Side-chain swaps in a minibinder against a Rhizobiaceae DUF982 protein

The surface covered on the target, a DUF982 domain-containing protein from Rhizobiaceae, was a patch of helices and adjoining loops with a mix of charged, polar and hydrophobic residues. An 83-residue minibinder lay across it using its first two helices.

Target sequence: MTDEQKTSPDSAEIRLSPDEAVVLFELLSRWSEENVAPTPDAACFESTAECAVLLGLLAGLQKQLVAPFREDYAAIVKAARRRLVPSWDYADLRG

Starting binder: SEALREHARKMFRRARKLIAIFQGIPNPSREQIQDQMEFLLALKENVELMIRKFEAAGDEEGKAEAEAFLREVEALIVAVAAQ

The structures were computed, not measured, so read every effect on binding as a prediction. Each design was made from, and compared with, the best one so far, which I call the incumbent.

The first swap was p.Lys10His, in helix 1, where the lysine only grazed target Glu33. Modelled with the target, the variant was seemingly a weaker binder. It could not be placed reliably, so there were no contacts to explain the loss.

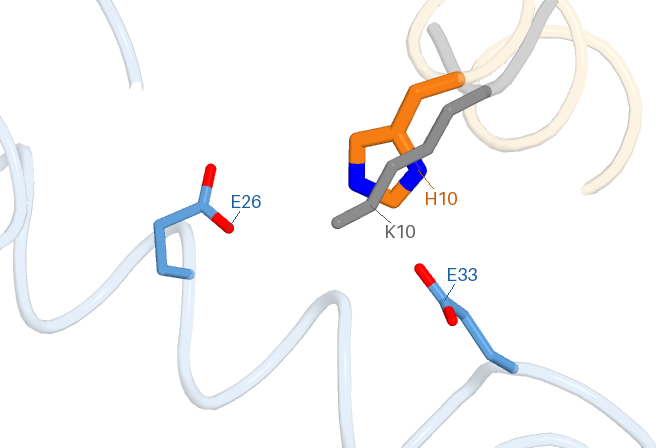
The p.Lys10His swap beside target Glu26 and Glu33, with the old side chain gray, the new one orange and target residues blue. Dashes in these pictures mark polar contacts in a single prediction; the text counts only contacts that most of the models share.

In p.Lys17Arg, the original helix 1 lysine brushed target Ser32 and Glu34. Compared with the incumbent, predicted affinity was about unchanged. Arginine hydrogen-bonded to the Ser32 backbone and formed a salt bridge with Glu34, but competition from water may have left little net benefit.

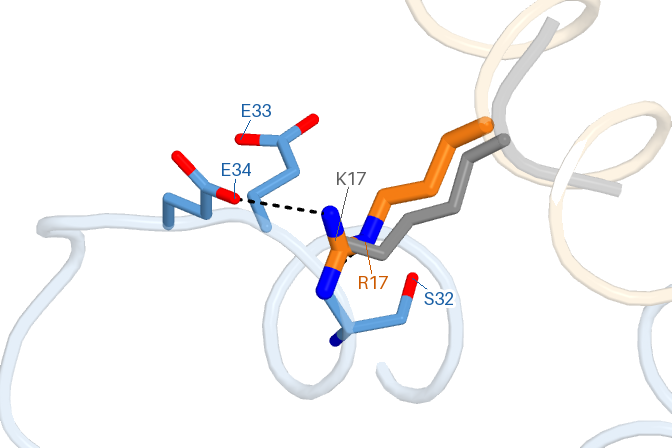
The p.Lys17Arg swap with target Ser32, Glu33 and Glu34.

The swap p.Lys10Arg returned to the lysine that skimmed target Glu33. It yielded a binder predicted to match the incumbent. Arginine made salt bridges to target Glu26 and Glu33, perhaps redundantly, since binder Arg14 already paired with both.

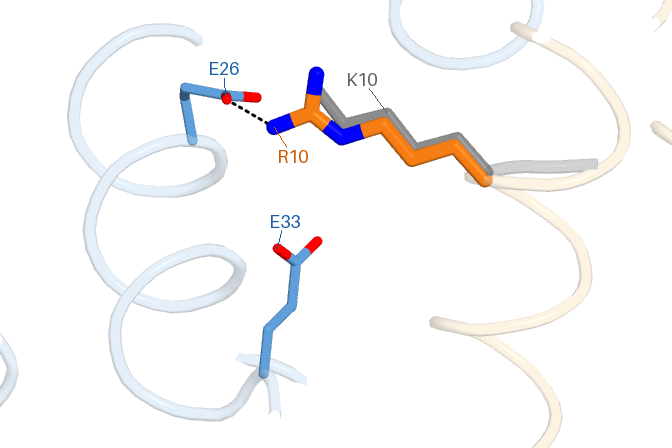
The p.Lys10Arg swap with target Glu26 and Glu33.

On helix 2, p.Asp35Asn neutralized an aspartate in marginal contact with target Lys63. Predicted binding was flat. Asparagine had no lasting contact, suggesting that the charge had contributed little.

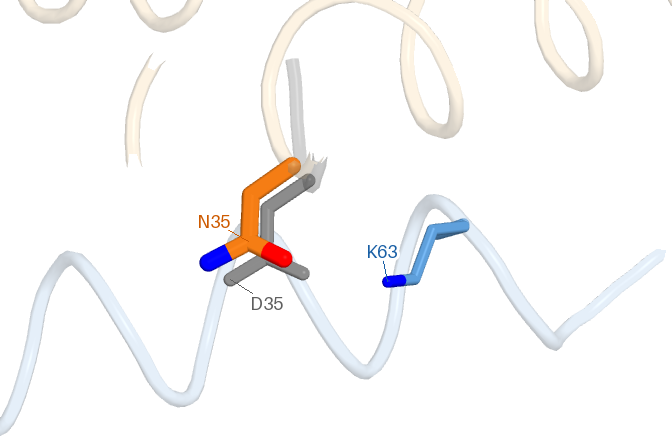
The p.Asp35Asn swap with target Lys63.

One design combined p.Met11Gln and p.Ala20Glu in helix 1. The methionine lay against target Pro68 and Phe69, while the alanine had no regular partner. The modelled variant seemed no different as a binder. Gln11 kept both contacts, plausibly because it has a similar reach, and Glu20 stayed off the interface.

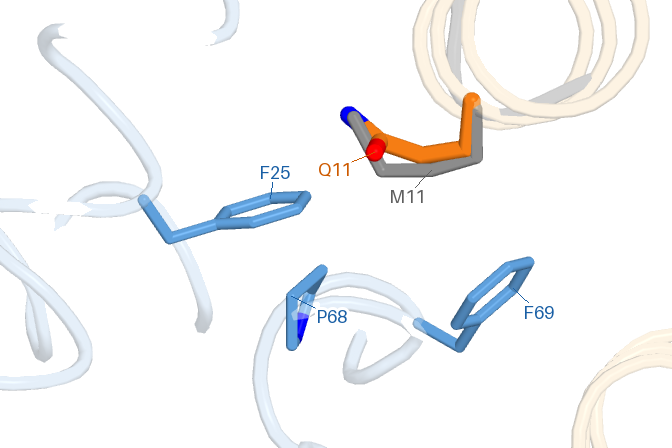
The p.Met11Gln swap with target Phe25, Pro68 and Phe69.

With p.Ala15Ser, a hydroxyl was added to a helix 1 alanine that just reached target Gln62. Against the incumbent, this design showed a large gain in predicted affinity and was carried forward. Serine hydrogen-bonded to Gln62, probably satisfying a partly buried amide with little added bulk. Binder Met11 also gained contact with target Phe25, and binder Phe39 with target Ala59, while binder Leu18 lost touch with Gln62.

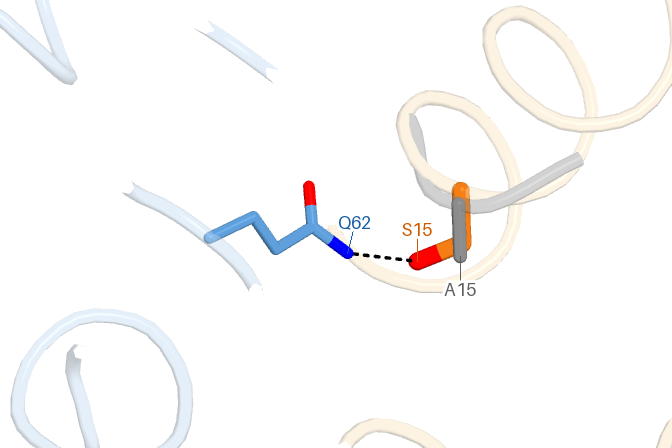
The p.Ala15Ser swap with target Gln62.

Next, p.Leu43Phe enlarged a helix 2 leucine that rested against target Phe69. It yielded a far looser binder in the prediction. The new ring lost Phe69 and only brushed target Gln62, and binder Met11 lost target Phe25. The ring probably did not fit the space that leucine had filled.

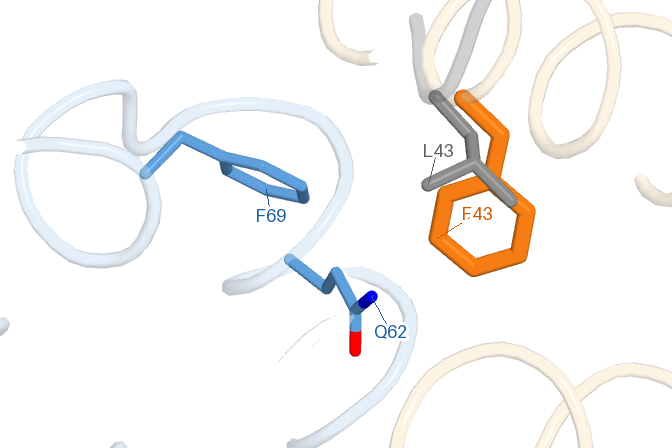
The p.Leu43Phe swap with target Gln62 and Phe69.

The helix 1 swaps p.Arg14Tyr and p.Leu18Gln came together. The arginine had salt bridges to target Glu26 and Glu33 and lay against Ser29, and the leucine touched target Leu58. Predicted binding was sharply down, and no dependable binding mode emerged. Losing charge pairs and making a hydrophobic contact polar could each have hurt, but the two effects could not be separated.

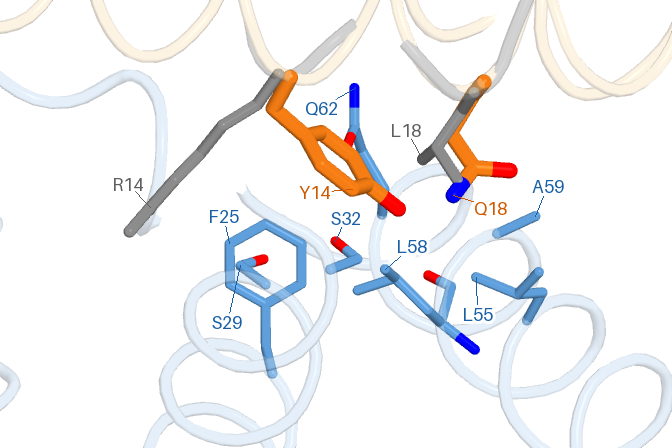
The p.Arg14Tyr and p.Leu18Gln variant laid onto the earlier design's pose, with target Phe25, Ser29, Ser32, Leu55, Leu58, Ala59 and Gln62.

Another pair was p.Phe22Tyr in helix 1 and p.Asn46Lys in helix 2, where the old residues touched target Ala59 and Phe69, respectively. The modelled variant was seemingly a stronger binder and became the incumbent. Both contacts survived, and Lys46 added hydrogen bonds to the target backbone at Gln62, Lys63 and Leu65. Elsewhere, binder Lys17 bonded to the target Ser32 backbone, binder Leu18 regained Gln62, and binder Asp35 paired with Lys63. This design alone could not credit either swap.

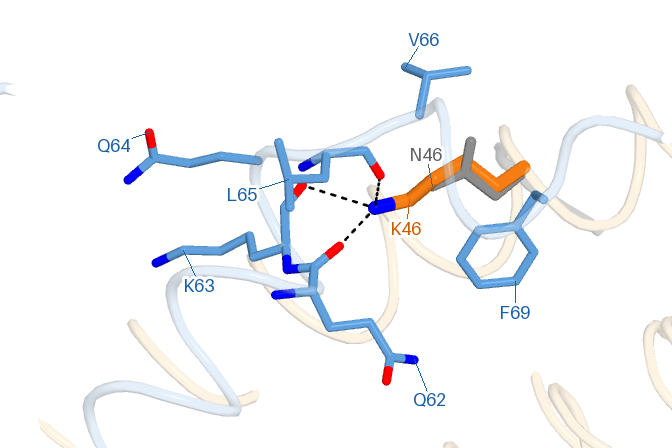
The p.Asn46Lys swap with target Gln62 through Val66 and Phe69.

The swap p.Met11Leu replaced a methionine now nestled among target Phe25, Pro68 and Phe69. Relative to the incumbent, it showed a large loss of computed affinity. Leucine kept only Phe69, and binder Met50 lost its own contact with that ring. Since glutamine had been tolerated in an earlier background, length and flexibility probably mattered more here than hydrophobicity alone.

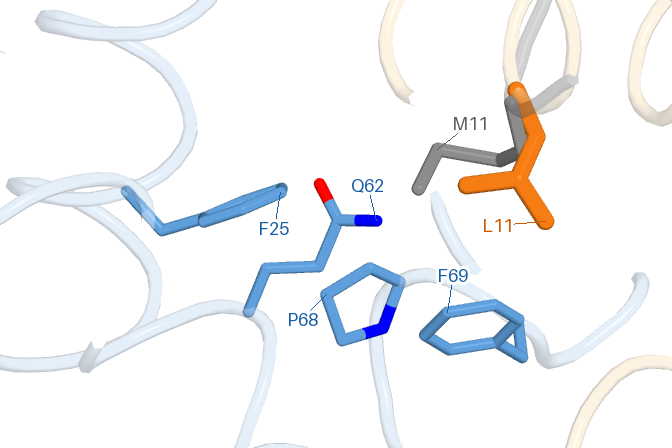
The p.Met11Leu swap with target Phe25, Gln62, Pro68 and Phe69.

In p.Ile21Thr, the helix 1 isoleucine had leaned on target Leu55. The swap yielded a binder expected to be equivalent to the incumbent. Threonine, which is also beta-branched, still met Leu55, and that apparently sufficed.

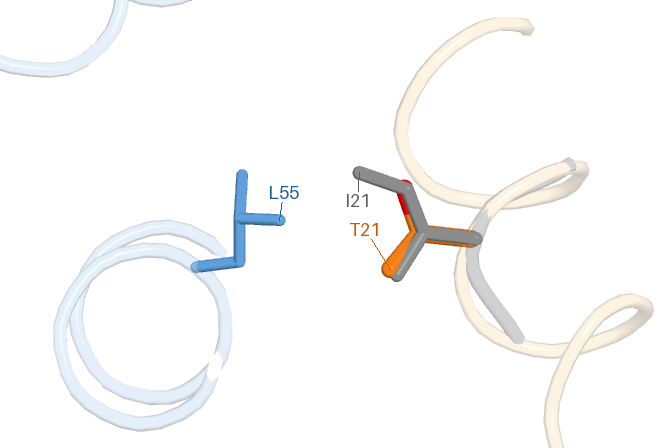
The p.Ile21Thr swap with target Leu55.

Then p.Met50Tyr changed a helix 2 methionine lying against target Phe69. Predicted binding was down. Tyrosine kept that contact and added a hydrogen bond to the Phe69 backbone, so the contacts did not explain the loss. A rigid ring may have been harder to accommodate.

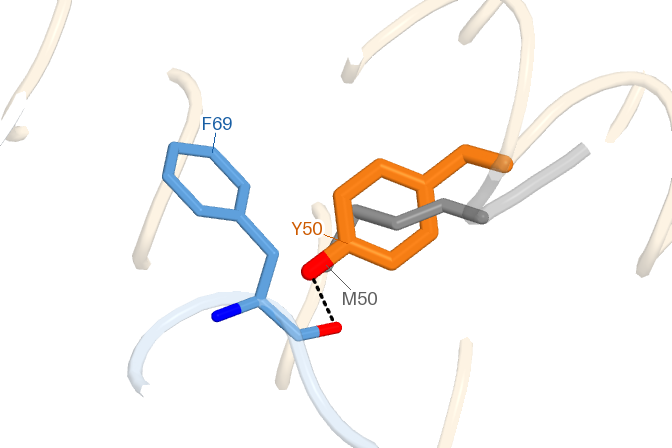
The p.Met50Tyr swap with target Phe69.

The reversion p.Lys46Asn removed the lysine that touched target Phe69 and bonded to the backbone of Gln62, Lys63 and Leu65. In the model, it seemed to bind about as well. Asparagine retained Phe69 and the Leu65 bond. This hinted that binder Tyr22 had supplied much of the pair's gain, though its contacts did not show how. The incumbent kept Lys46.

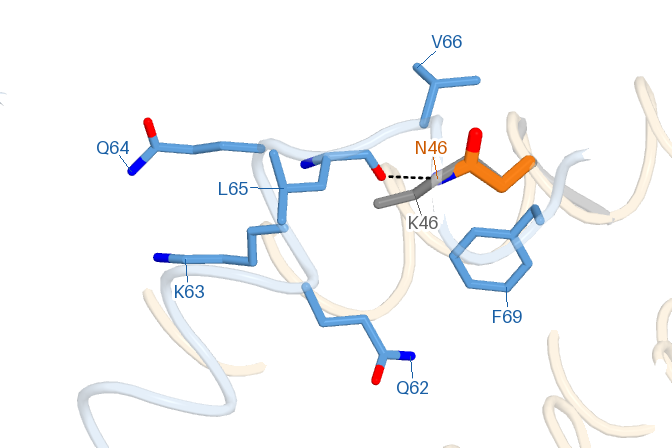
The p.Lys46Asn swap with target Gln62 through Val66 and Phe69.

Further along helix 2, p.Lys53Gln replaced a lysine that by then had no persistent target contact. Compared with the incumbent, the design gained predicted affinity, and it took over. Glutamine hydrogen-bonded to the backbone of target Phe69 and Glu71 and lay against Arg70 and Glu71, although binder His7 lost its bond to the Arg70 backbone. A neutral amide that both donates and accepts hydrogen bonds likely suited this loop.

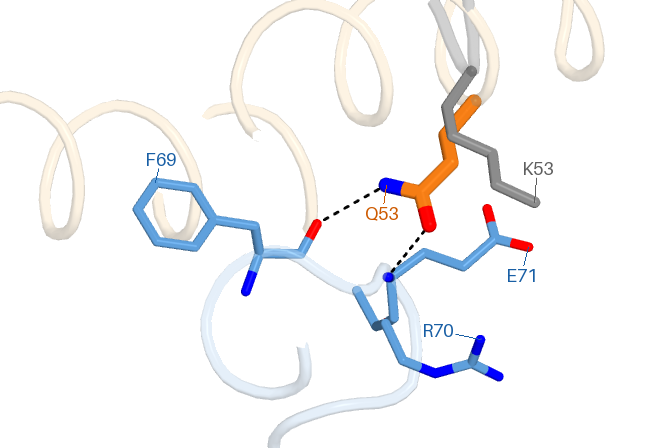
The p.Lys53Gln swap with target Phe69, Arg70 and Glu71.

The design with p.Arg14Lys and p.Gln53Ile altered both the arginine bridging target Glu26 and Glu33 and that loop-binding glutamine. It yielded a looser predicted binder. Lys14 kept Glu33 and hydrogen-bonded to target Ser29 but lost Glu26, while Ile53 touched target Glu71 without the backbone bonds. Either loss could have been responsible.

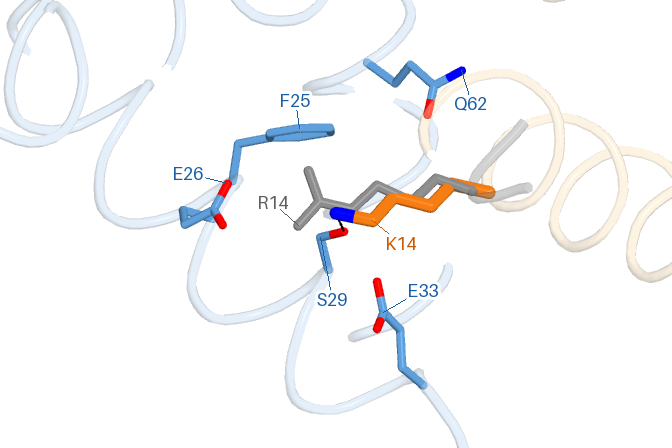
The p.Arg14Lys swap with target Phe25, Glu26, Ser29, Glu33 and Gln62.

With p.Tyr22Arg, the ring covering target Ala59 was exchanged for a charged chain. Computed binding was down. Arginine hardly reached Ala59, suggesting that this small nonpolar spot preferred an aromatic face, which both phenylalanine and tyrosine had offered.

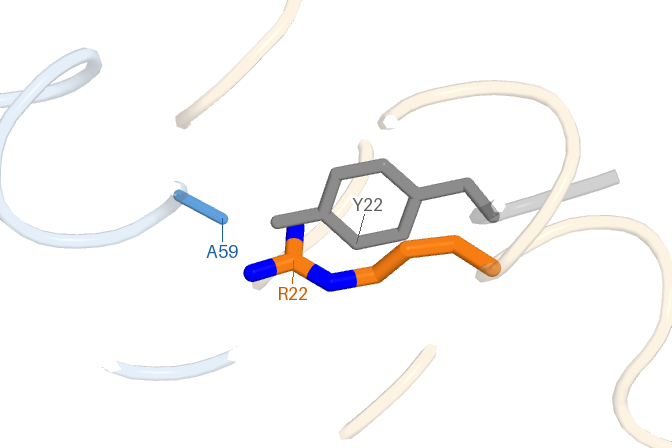
The p.Tyr22Arg swap with target Ala59.

The swap p.Lys46Gly deleted the side chain that met target Phe69 and the backbone of Gln62, Lys63 and Leu65. The modelled variant was seemingly no different as a binder. Glycine only skimmed Phe69, but binder Leu49 now rested against that ring, possibly compensating. As with asparagine, the lysine's hydrogen bonds looked dispensable.

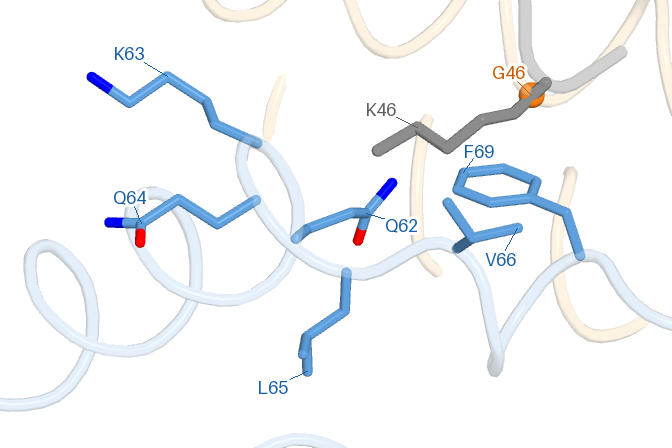
The p.Lys46Gly swap with target Gln62 through Val66 and Phe69.

In p.Leu49Trp, the helix 2 leucine had made glancing contact with target Val66, Phe69 and Arg70. Against the incumbent, the design lost predicted affinity. Tryptophan settled onto Phe69 and Arg70, while binder Gln53 lost its backbone bonds and its Arg70 contact. The bulky indole probably crowded out a more useful neighbor.

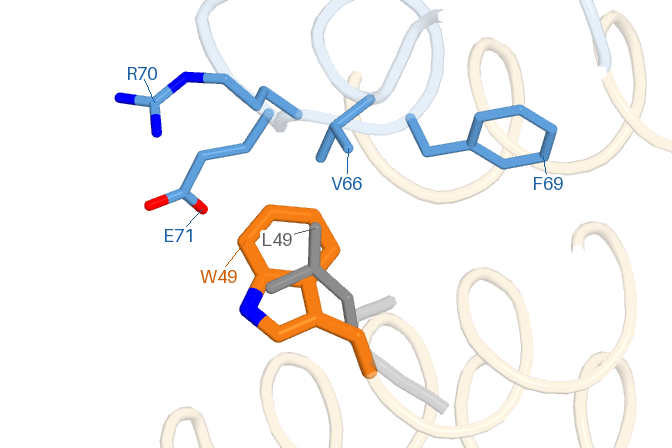
The p.Leu49Trp swap with target Val66, Phe69, Arg70 and Glu71.

The swap p.Phe39Glu replaced a helix 2 ring spanning target Ala59, Gln62 and Lys63. Predicted binding was down. Glutamate touched only Lys63, with no salt bridge, while binder Tyr22 lost Ala59 and binder Ala42 lost Lys63. The ring had probably supported the packing around it.

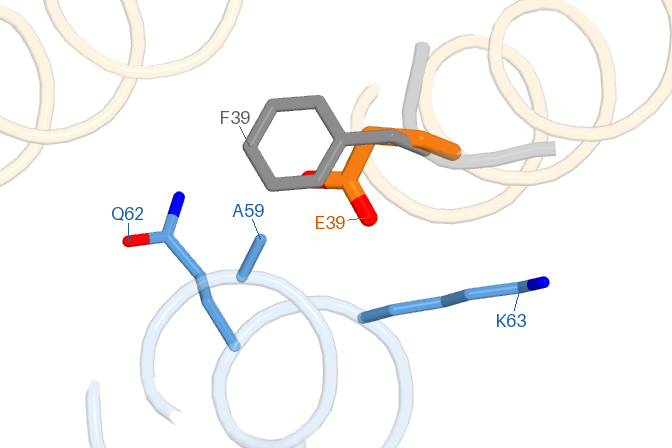
The p.Phe39Glu swap with target Ala59, Gln62 and Lys63.

The best design overall carried p.Ala15Ser, p.Phe22Tyr, p.Asn46Lys and p.Lys53Gln. It was predicted to bind far better than the start, with a confidently modelled interface.

Final binder: SEALREHARKMFRRSRKLIAIYQGIPNPSREQIQDQMEFLLALKEKVELMIRQFEAAGDEEGKAEAEAFLREVEALIVAVAAQ

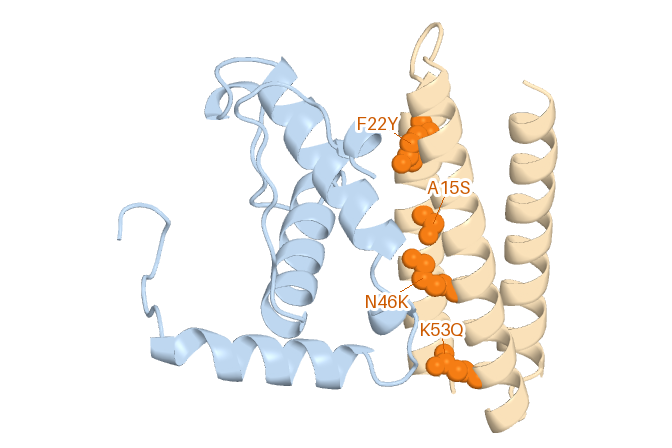
The whole final complex, with the target pale blue, the binder pale orange and side chains that differ from the start as orange spheres.

For this target, the predictions favored well-placed neutral hydrogen bonders: serine at binder position 15 for target Gln62, and glutamine at 53 for the target backbone at Phe69 and Glu71. Around target Phe69, they favored a long, flexible chain at binder position 11, leucine at 43 and methionine at 50. Target Ala59 was best covered by aromatic rings at binder positions 22 and 39. Arginine at 14 looked worth keeping for target Glu26 and Glu33, as did leucine at 18 for target Leu58, although neither was swapped alone.

Binder position 46 was permissive, 21 and 35 accepted modest changes, and extra salt bridges from 10 or 17 brought no predicted gain. The models argued against bulky rings at binder positions 43, 49 and 50, leucine at 11, histidine at 10, and charged replacements for the rings at 22 and 39.